# Substitutions in a minibinder against an ArsR family regulator

The target is an ArsR family transcriptional regulator from Cryobacterium.

Target sequence: MTEMLPEPLPVPPPGPTDAPGKPWTFLTHHAHLLLAIAGNPDARVQELADTVGVSSRAALSIMADLVKAGYIRRERVGRRNHYSIERNRPFRHPSTAAHSVDEMIAAFSTFAPPPRSV

Starting binder sequence: ETTQERFERELGRDHAWYTATIRRKLAAGEITQQQAFDLGDLGASAFFNALAQDTPEAKLAMLRAEMRGLRRALQ

This is the structural model for those sequences.
Amino acid sequence: MTEMLPEPLPVPPPGPTDAPGKPWTFLTHHAHLLLAIAGNPDARVQELADTVGVSSRAALSIMADLVKAGYIRRERVGRRNHYSIERNRPFRHPSTAAHSVDEMIAAFSTFAPPPRSV
Amino acid sequence: ETTQERFERELGRDHAWYTATIRRKLAAGEITQQQAFDLGDLGASAFFNALAQDTPEAKLAMLRAEMRGLRRALQ
């Protein structure tokens, strides 16, 4: 064997965040919020918002969308809300509808950022 | 201004006021950290209840009703 270990692929530079127009990402804020809940199902809304990088108002709107679509169930446990994920629910887009959201969660479950305090 | 636009404007204003008031009371020592967490959870439930309504009119009515309770909780 004459080959060294493969070189890691170069990390692409960050997108042009200072340019006119809107940067893009591979995952929507809805996907990021779902992943944040999977990593910390007892998180407070501000902690989820900090993880996703949105305001807590935006996080509440995204959560409402996910609950209405049946991906998240919200329930009160004492004075707190607890969120559980319907992991077997398929993706909405026809191109990925053969796959459940559990497949996305499982792919990312080993790498969650720490929660931020309010 | 449409009802949906009014809801979004009032939601943004009320959410900002509520979170800022909790932070101010905590920094001033008027509430404990645990009380700030409990008030945060109460607010999250209230704002979620408004967002969960089916129409902009119901969202706005629910927001206004929930805000009466949140203002009372901050007394």
């Amino acid at each position: 064997m004459t080959e060294m270990l493969p070189e890691p692929l170069p990390v692409p530079p960050p997108g042009p965040t200072d340019a006119p127009g809107k940067p893009w990402t591979f995952l929507t804020h809805h996907a990021h919020l779902l992943l944040a809940i999977a990593g910390n199902p007892d998180a407070r809304v501000q902690e989820l918002a900090d993880t996703v990088g949105v305001s807590s108002r935006a996080a509440l709107s995204i959560m409402a969308d996910l609950v209405k679509a049946g991906y998240i169930r919200r329930e009160r446990v004492g004075r707190r809300n607890h969120y559980s994920i319907e992991r077997n629910r398929p993706f909405r887009h026809p191109s990925t509808a053969a796959h459940s959201v559990d497949e996305m969660i499982a792919a990312f479950s080993t790498f969650a950022p720490p929660p931020r305090s309010v | 201004e449409t009802t949906q636009e009014r809801f979004e404007r009032e939601l943004g204003r009320d959410h900002a006021w509520y979170t800022a008031t909790i932070r101010r009371k905590l920094a001033a020592g008027e509430i404990t950290q645990q009380q700030a967490f409990d008030l945060g959870d109460l607010g999250a439930s209230a704002f979620f209840n408004a967002l969960a309504q089916d129409t902009p009119e119901a969202k706005l009515a629910m927001l206004r009703a929930e805000m009466r309770g949140l203002r009372r909780a901050l007394q």

All structures and changes in binding described here are computational predictions, and none has been confirmed by measurement.

1. Predicted affinity goes down for the mutant with L to F at position 11, F to I at position 37 and L to F at position 51. In the starting design, L11 on the binder's first helix rests against target R57. On the second helix, F37 meets target R44, and L51 meets target L60 and S61. The mutant cannot be placed reliably on the target, so no single substitution can be blamed, and the starting design is retained.

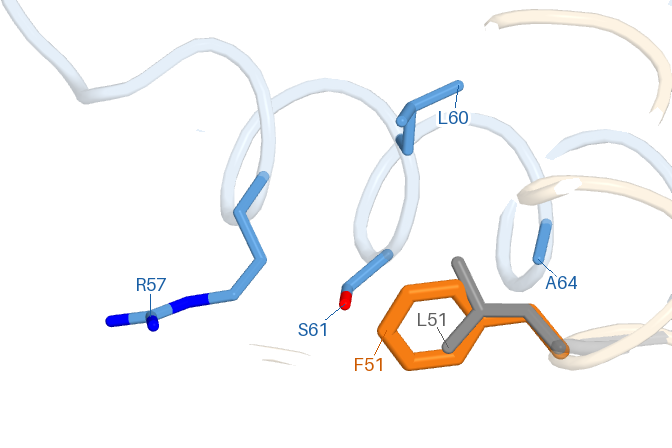
L to F at position 51, overlaid on the earlier complex, with the old side chain gray, the new one orange and target R57, L60, S61 and A64 blue. These views use one predicted model apiece and draw its polar contacts as dashes; the discussion ignores those that don't recur across predictions.

2. Compared with the starting design, A to I at position 52 gives stronger predicted binding. Binder A52, on the second helix, has no stable partner, whereas isoleucine reaches target A64. The larger nonpolar side chain probably extends the hydrophobic face of the helix. Binder F48 also gains contact with target M63, although S45 loses its hydrogen bond to target N81. This mutant becomes the best design so far.

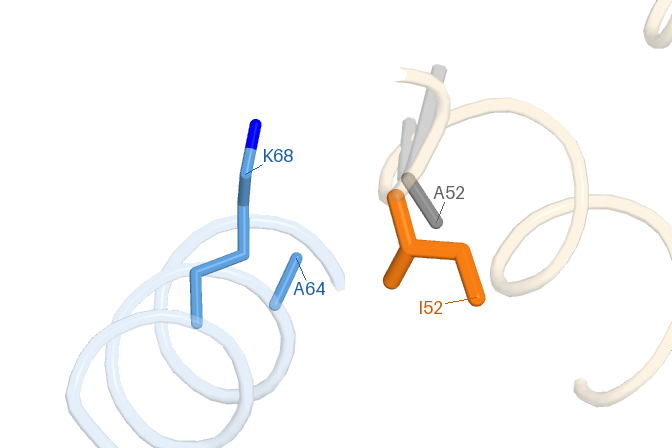
A to I at position 52, with target A64 and K68.

3. With E to D at position 8 and D to N at position 41, binding is expected to be greatly reduced. Binder E8 forms a salt bridge and a backbone hydrogen bond with target R57. Binder D41, on the second helix, lies against target R80 and bonds through its backbone to target R76 and N81. Shortening one acid and neutralizing the other may weaken attraction to these arginines, but the mutant yields no dependable complex in which to check this. Neither substitution is kept.

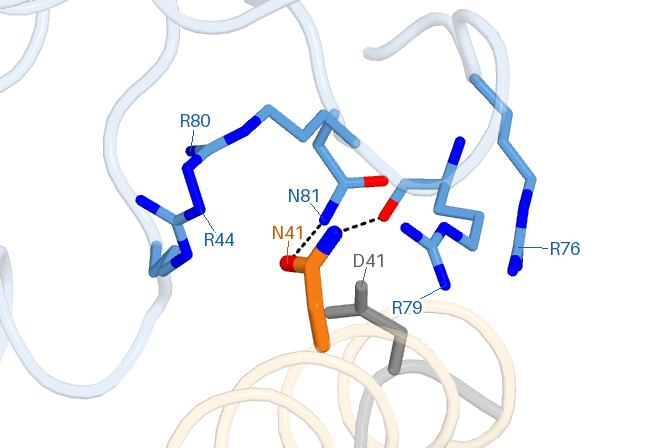
D to N at position 41, with target R44, R76, R79, R80 and N81.

4. Predicted affinity falls sharply with D to A at position 41, A to L at position 44 and F to V at position 48. Binder A44 normally sits against target V45, and F48 covers target M63, A64, V67 and R74. The mutant has no well-defined binding orientation and is set aside. Lost charge at 41, crowding at 44 and a cavity at 48 are all possible causes.

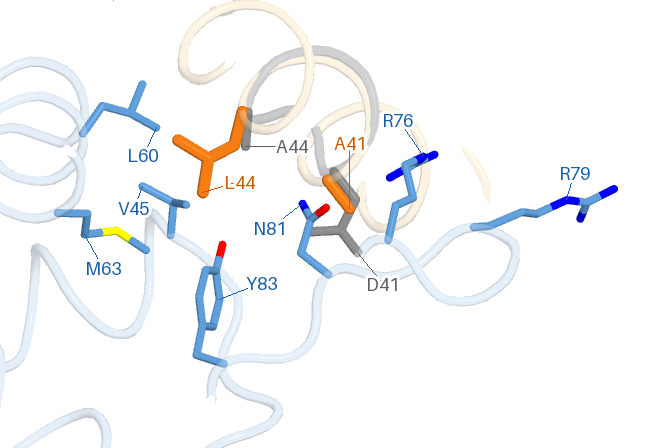
D to A at position 41 and A to L at position 44, overlaid on the earlier complex near target V45, L60, R76 and N81.

5. Against the best design so far, the mutant with F to A at position 37, D to P at position 41 and A to K at position 44 is predicted to bind far more weakly. Its placement is uncertain, so the reasons are inferred from the old contacts. Alanine offers target R44 less surface, proline tends to distort a helix, and lysine brings a long, charged side chain toward nonpolar target V45. All three are dropped.

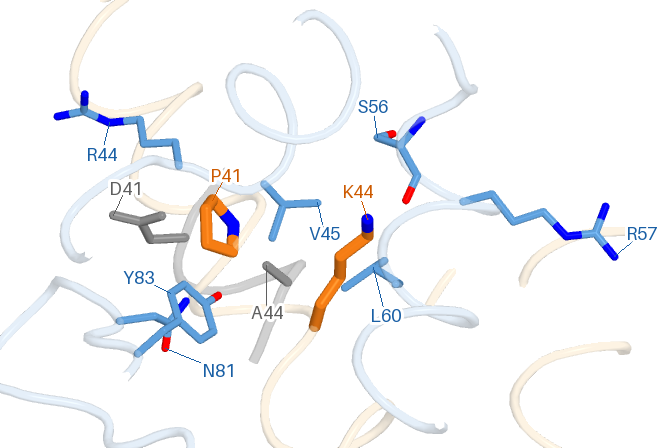
D to P at position 41 and A to K at position 44, overlaid on the earlier complex near target R44, V45, L60 and N81.

6. With D to Q at position 41 alone, modelled binding is greatly reduced. No reliable complex emerges, and aspartate stays. The hydrogen bonds from binder D41 to target R76 and N81 use its backbone, so they do not readily explain the loss. Its compact, negative side chain probably suits the surrounding target arginines better than a longer, neutral amide.

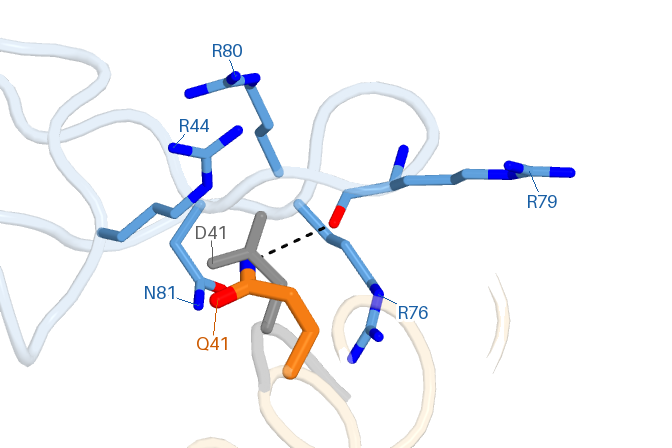
D to Q at position 41, with target R44, R76, R79, R80 and N81.

7. Predicted affinity drops steeply with D to L at position 38 and F to L at position 48. On the binder's second helix, L38 touches target R79 and R80 but cannot reproduce the salt bridge that D38 makes with R79. Binder L48 gives up target V67 and picks up target L60 and Y83. The lost charge pair may contribute, but this mutant does not separate the two substitutions, and it is not kept.

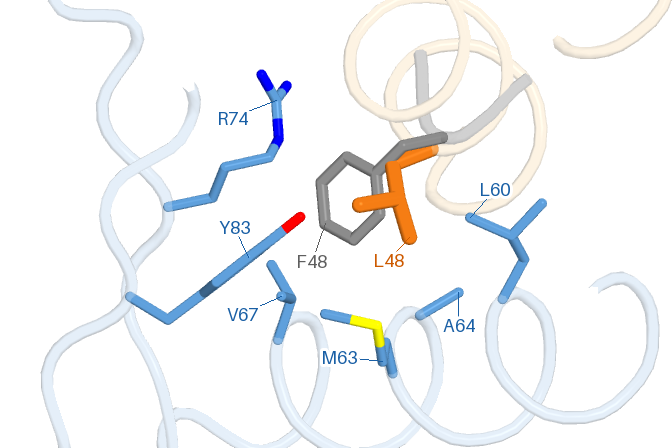
F to L at position 48, with target L60, M63, A64, V67, R74 and Y83.

8. Relative to the best design so far, E to N at position 8 with G to D at position 12 gives stronger computed binding. Binder N8 lets go of target R57, while D12 forms a salt bridge to that arginine, which glycine only grazes. The acid thus moves one turn along the first helix, where it may be better placed, and replacing glycine may also steady the helix. Binder S45 gains hydrogen bonds to target R76 and N81. Both substitutions are carried forward.

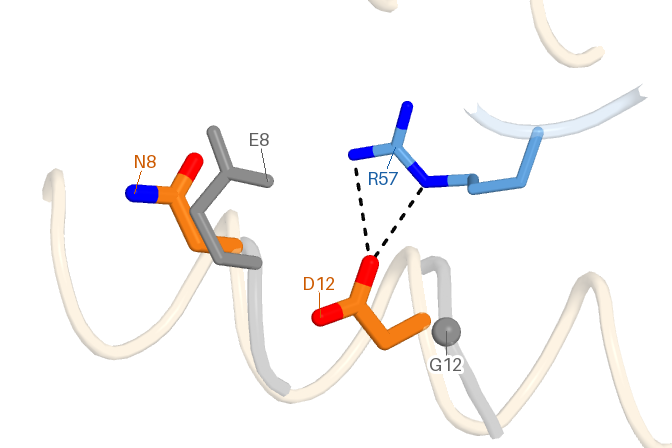
G to D at position 12 and E to N at position 8, with target R57.

9. With D to E at position 12 and R to Y at position 23, binding is expected to be reduced. Binder E12 keeps the salt bridge to target R57 and also leans against it. Binder Y23 just brushes target Q46, where R23 has no lasting contact. These contacts do not explain the decline, and the pair is discarded.

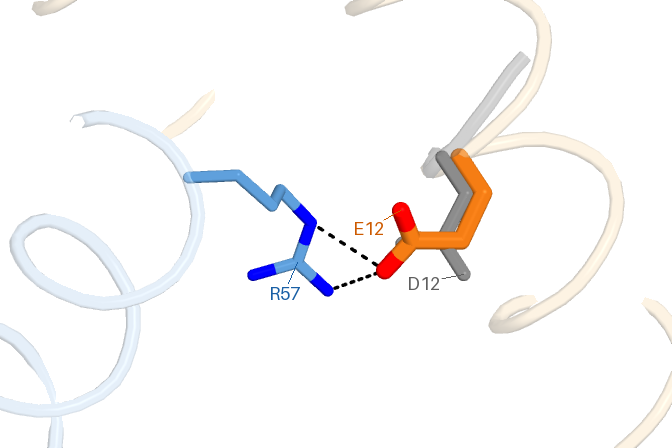
D to E at position 12, with target R57.

10. Predicted affinity for the mutant with D to V at position 38 goes down sharply. Binder D38 lies against target R79 and pairs with its charge, whereas valine makes no consistent contact with the target. The lost contact may matter, as may the poor fit of a beta-branched residue in a helix. Aspartate is retained.

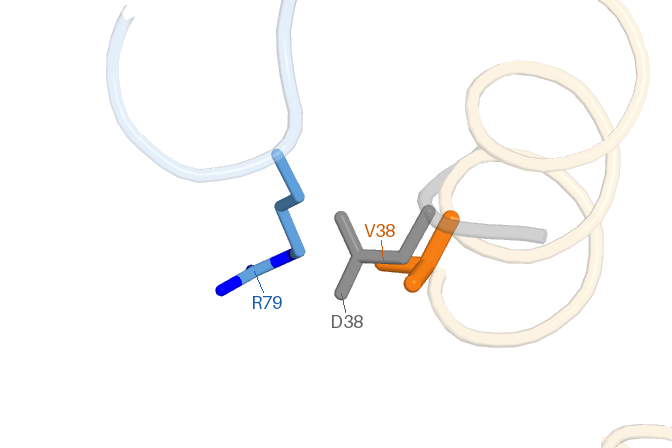
D to V at position 38, with target R79.

11. Compared with the best design so far, D to W at position 41 is predicted to make binding far weaker. Here binder D41 forms a salt bridge with target R44 and a backbone hydrogen bond to target R76. Tryptophan removes the charge and may be too bulky for the site. The mutant finds no convincing position on the target and is rejected.

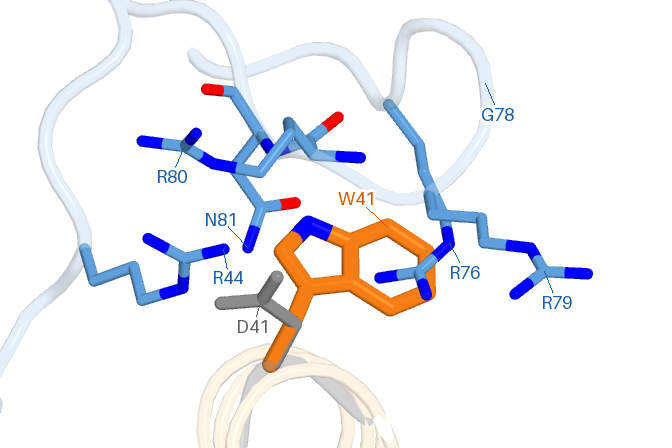
D to W at position 41, overlaid on the earlier complex near target R44, R76, R79, R80 and N81.

12. With L to D at position 11, computed binding is reduced. Binder D11 stays against target R57 and adds a salt bridge, but neighboring D12 loses its own. The hydrogen bonds from binder H15 to target S56 and from binder S45 to target N81 also disappear. The adjacent acids appear to compete for one arginine, and the substitution is not adopted.

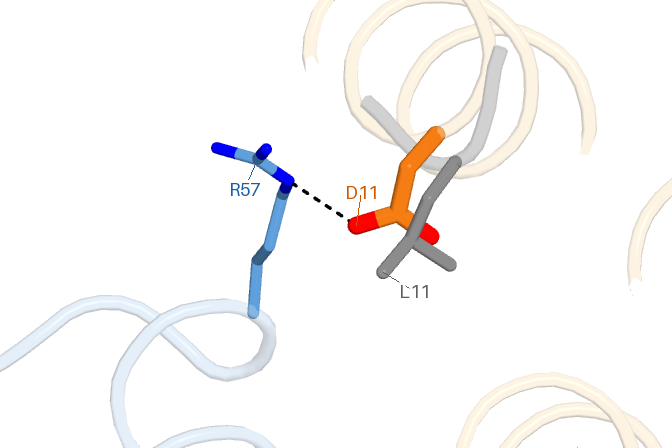
L to D at position 11, with target R57.

13. Predicted affinity falls steeply with D to P at position 41 and F to H at position 47. Proline cannot form the salt bridge to target R44 and may bend the second helix. Histidine is a more polar partner for target L60 than binder F47. The mutant complex is too uncertain to divide the blame, and both substitutions are dropped.

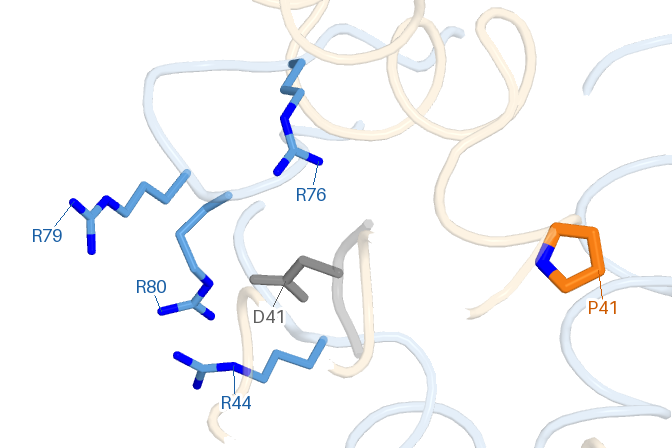
D to P at position 41, overlaid on the earlier complex near target R44, R76, R79 and R80.

14. Against the best design so far, D to T at position 41 gives much weaker modelled binding. The mutant has no trustworthy bound arrangement, and D41 stays. Threonine is small and polar but cannot pair with the charge of target R44. Taken with glutamine and tryptophan, it suggests that this position depends on the carboxylate.

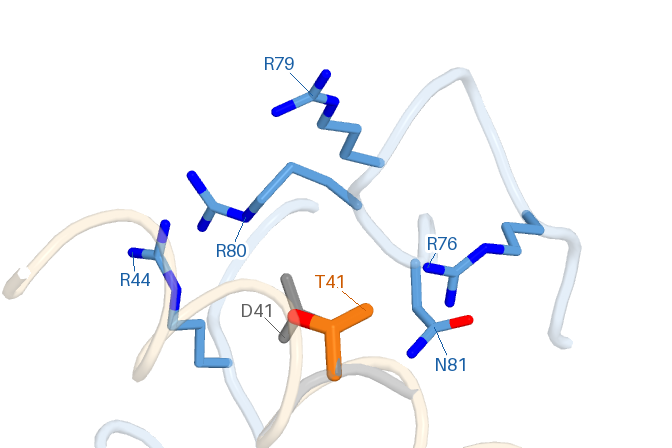
D to T at position 41, with target R44, R76, R79, R80 and N81.

15. With S to W at position 45, binding is expected to be greatly enhanced. Binder S45, on the second helix, hydrogen bonds to target R76 and N81. Tryptophan instead spreads across R74, E75, R76 and N81 on the target's strands and bonds through its backbone to R74. Long polar side chains offer considerable packing surface, which the broad indole ring probably covers better than serine can. Binder D41 also gains contact with target N81, and I52 with target K68. This mutant becomes the best design so far.

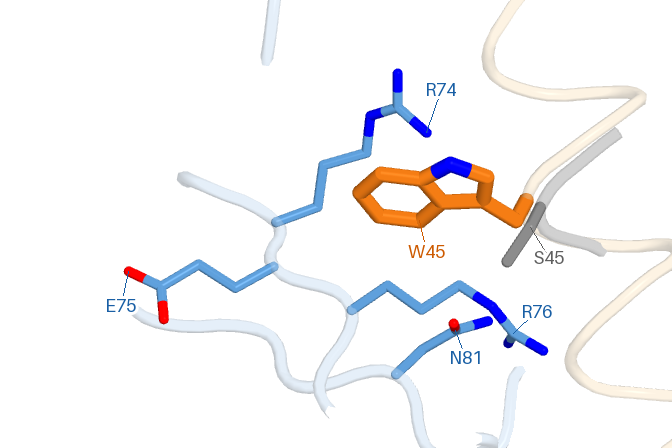
S to W at position 45, with target R74, E75, R76 and N81.

16. Predicted affinity goes down with L to F at position 11, L to I at position 42 and W to D at position 45. Binder F11 still meets target R57, and I42 loses a marginal contact with target R76. Binder D45 exchanges the ring's packing for salt bridges to target R74 and R76 and a hydrogen bond to N81. Covering this surface may be worth more than matching its charge, although the accompanying substitutions leave that uncertain. None is kept.

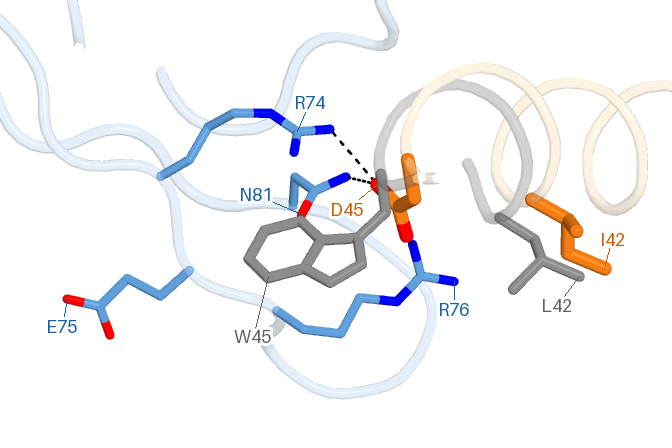
W to D at position 45 and L to I at position 42, with target R74, E75, R76 and N81.

17. Relative to the best design so far, L to I at position 11, F to N at position 37 and F to L at position 48 together give stronger predicted binding. Binder I11 and N37 keep the contacts with target R57 and R44, respectively. Binder L48 retains target M63, A64 and R74 and trades V67 for L60, while binder I52 takes over V67. The helices may fit more closely as a result, though no substitution can be credited alone. The outcome also suggests that the loss in mutant 7 owes more to position 38 than to 48. All three substitutions are carried forward.

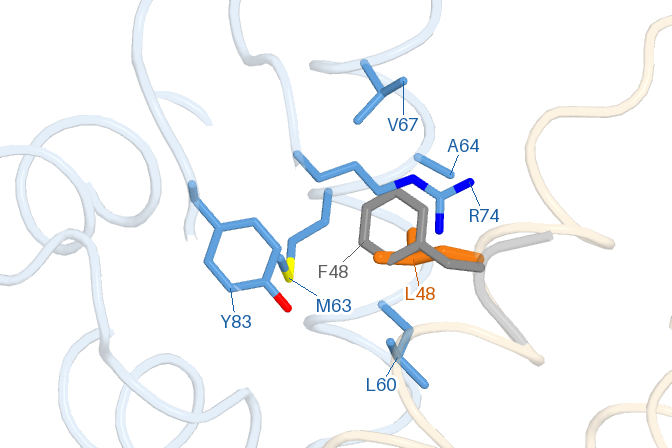
F to L at position 48, with target L60, M63, A64, V67, R74 and Y83.

18. With D to A at position 38, predicted binding is roughly maintained. Alanine loses the salt bridge to target R79 but still touches it, and binder D41 gains a salt bridge to target R44 while losing a hydrogen bond to the backbone of target N81. The charge at 38 therefore seems dispensable here. The losses with valine and leucine may reflect their shape, or the earlier designs in which they appear. The best design so far is unchanged.

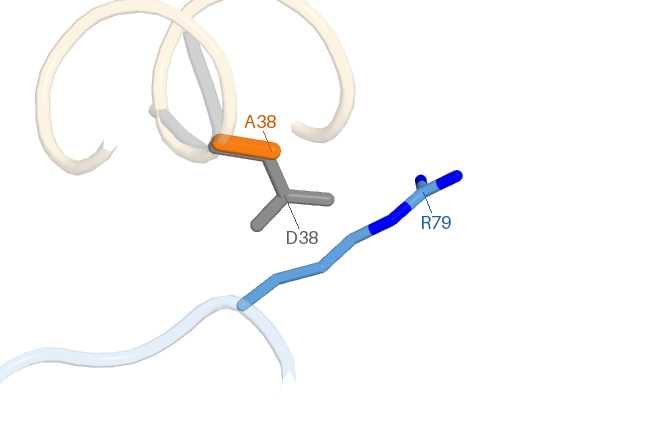
D to A at position 38, with target R79.

19. Predicted affinity for the mutant with N to R at position 37 stays about the same. Arginine preserves the contact with target R44 but brings like charges together. A new salt bridge from binder D41 to target R44 may offset the repulsion. Asparagine is retained.

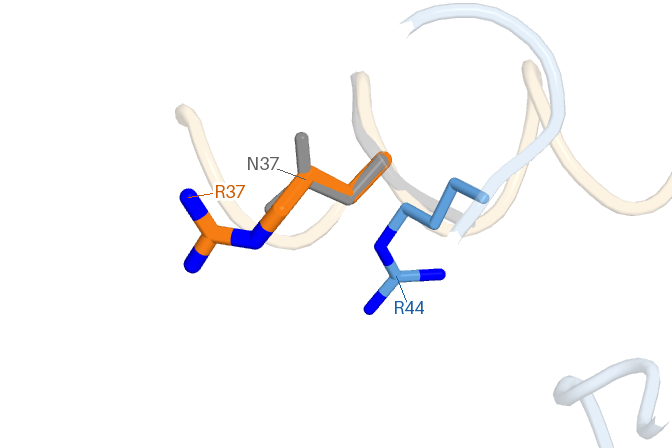
N to R at position 37, with target R44.

The best design overall is mutant 17, which has a confidently modelled interface and is predicted to bind far more strongly than the starting design. It differs from the start in carrying N8, I11, D12, N37, W45, L48 and I52.

Final binder sequence: ETTQERFNREIDRDHAWYTATIRRKLAAGEITQQQANDLGDLGAWAFLNALIQDTPEAKLAMLRAEMRGLRRALQ

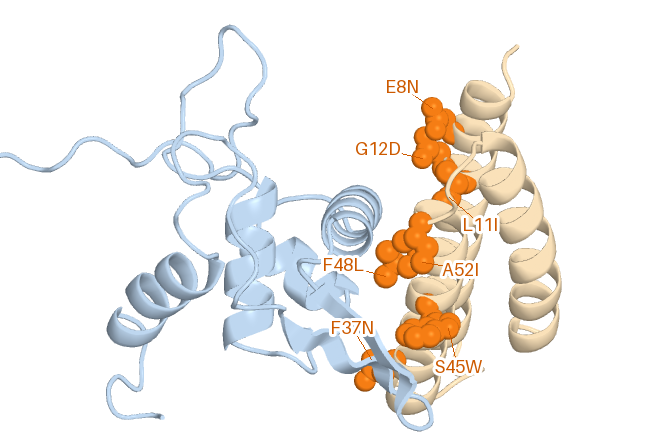
The whole final complex, with the target pale blue, the binder pale orange and the side chains that differ from the start as orange spheres.

The predictions favor a binder whose second helix presents a continuous nonpolar face. Binder F47, L48, L51 and I52 together cover target L60, M63, A64, V67 and K68, and the small A44 sits against target V45. The gains traced to single substitutions come from a broad aromatic ring at 45, over the target's strands, and a larger aliphatic side chain at 52.

Around this face, the predictions favor a few well-placed acids. Aspartate at 41 has the strongest support: it pairs with target R80 in the final design and R44 in several others, and every mutant that replaces it fares far worse. On the first helix, target R57 appears best served by aspartate at 12 beside an aliphatic residue at 11, with binder H15 hydrogen bonding to target S56. In the final design, position 37 accepts asparagine or arginine, and position 38 aspartate or alanine. The changes to avoid are neutral replacements at 41, valine and possibly leucine at 38, and a second acid at 11. Bulky residues at 44 and aspartate at 45 are also suspect, although they appear only alongside other substitutions.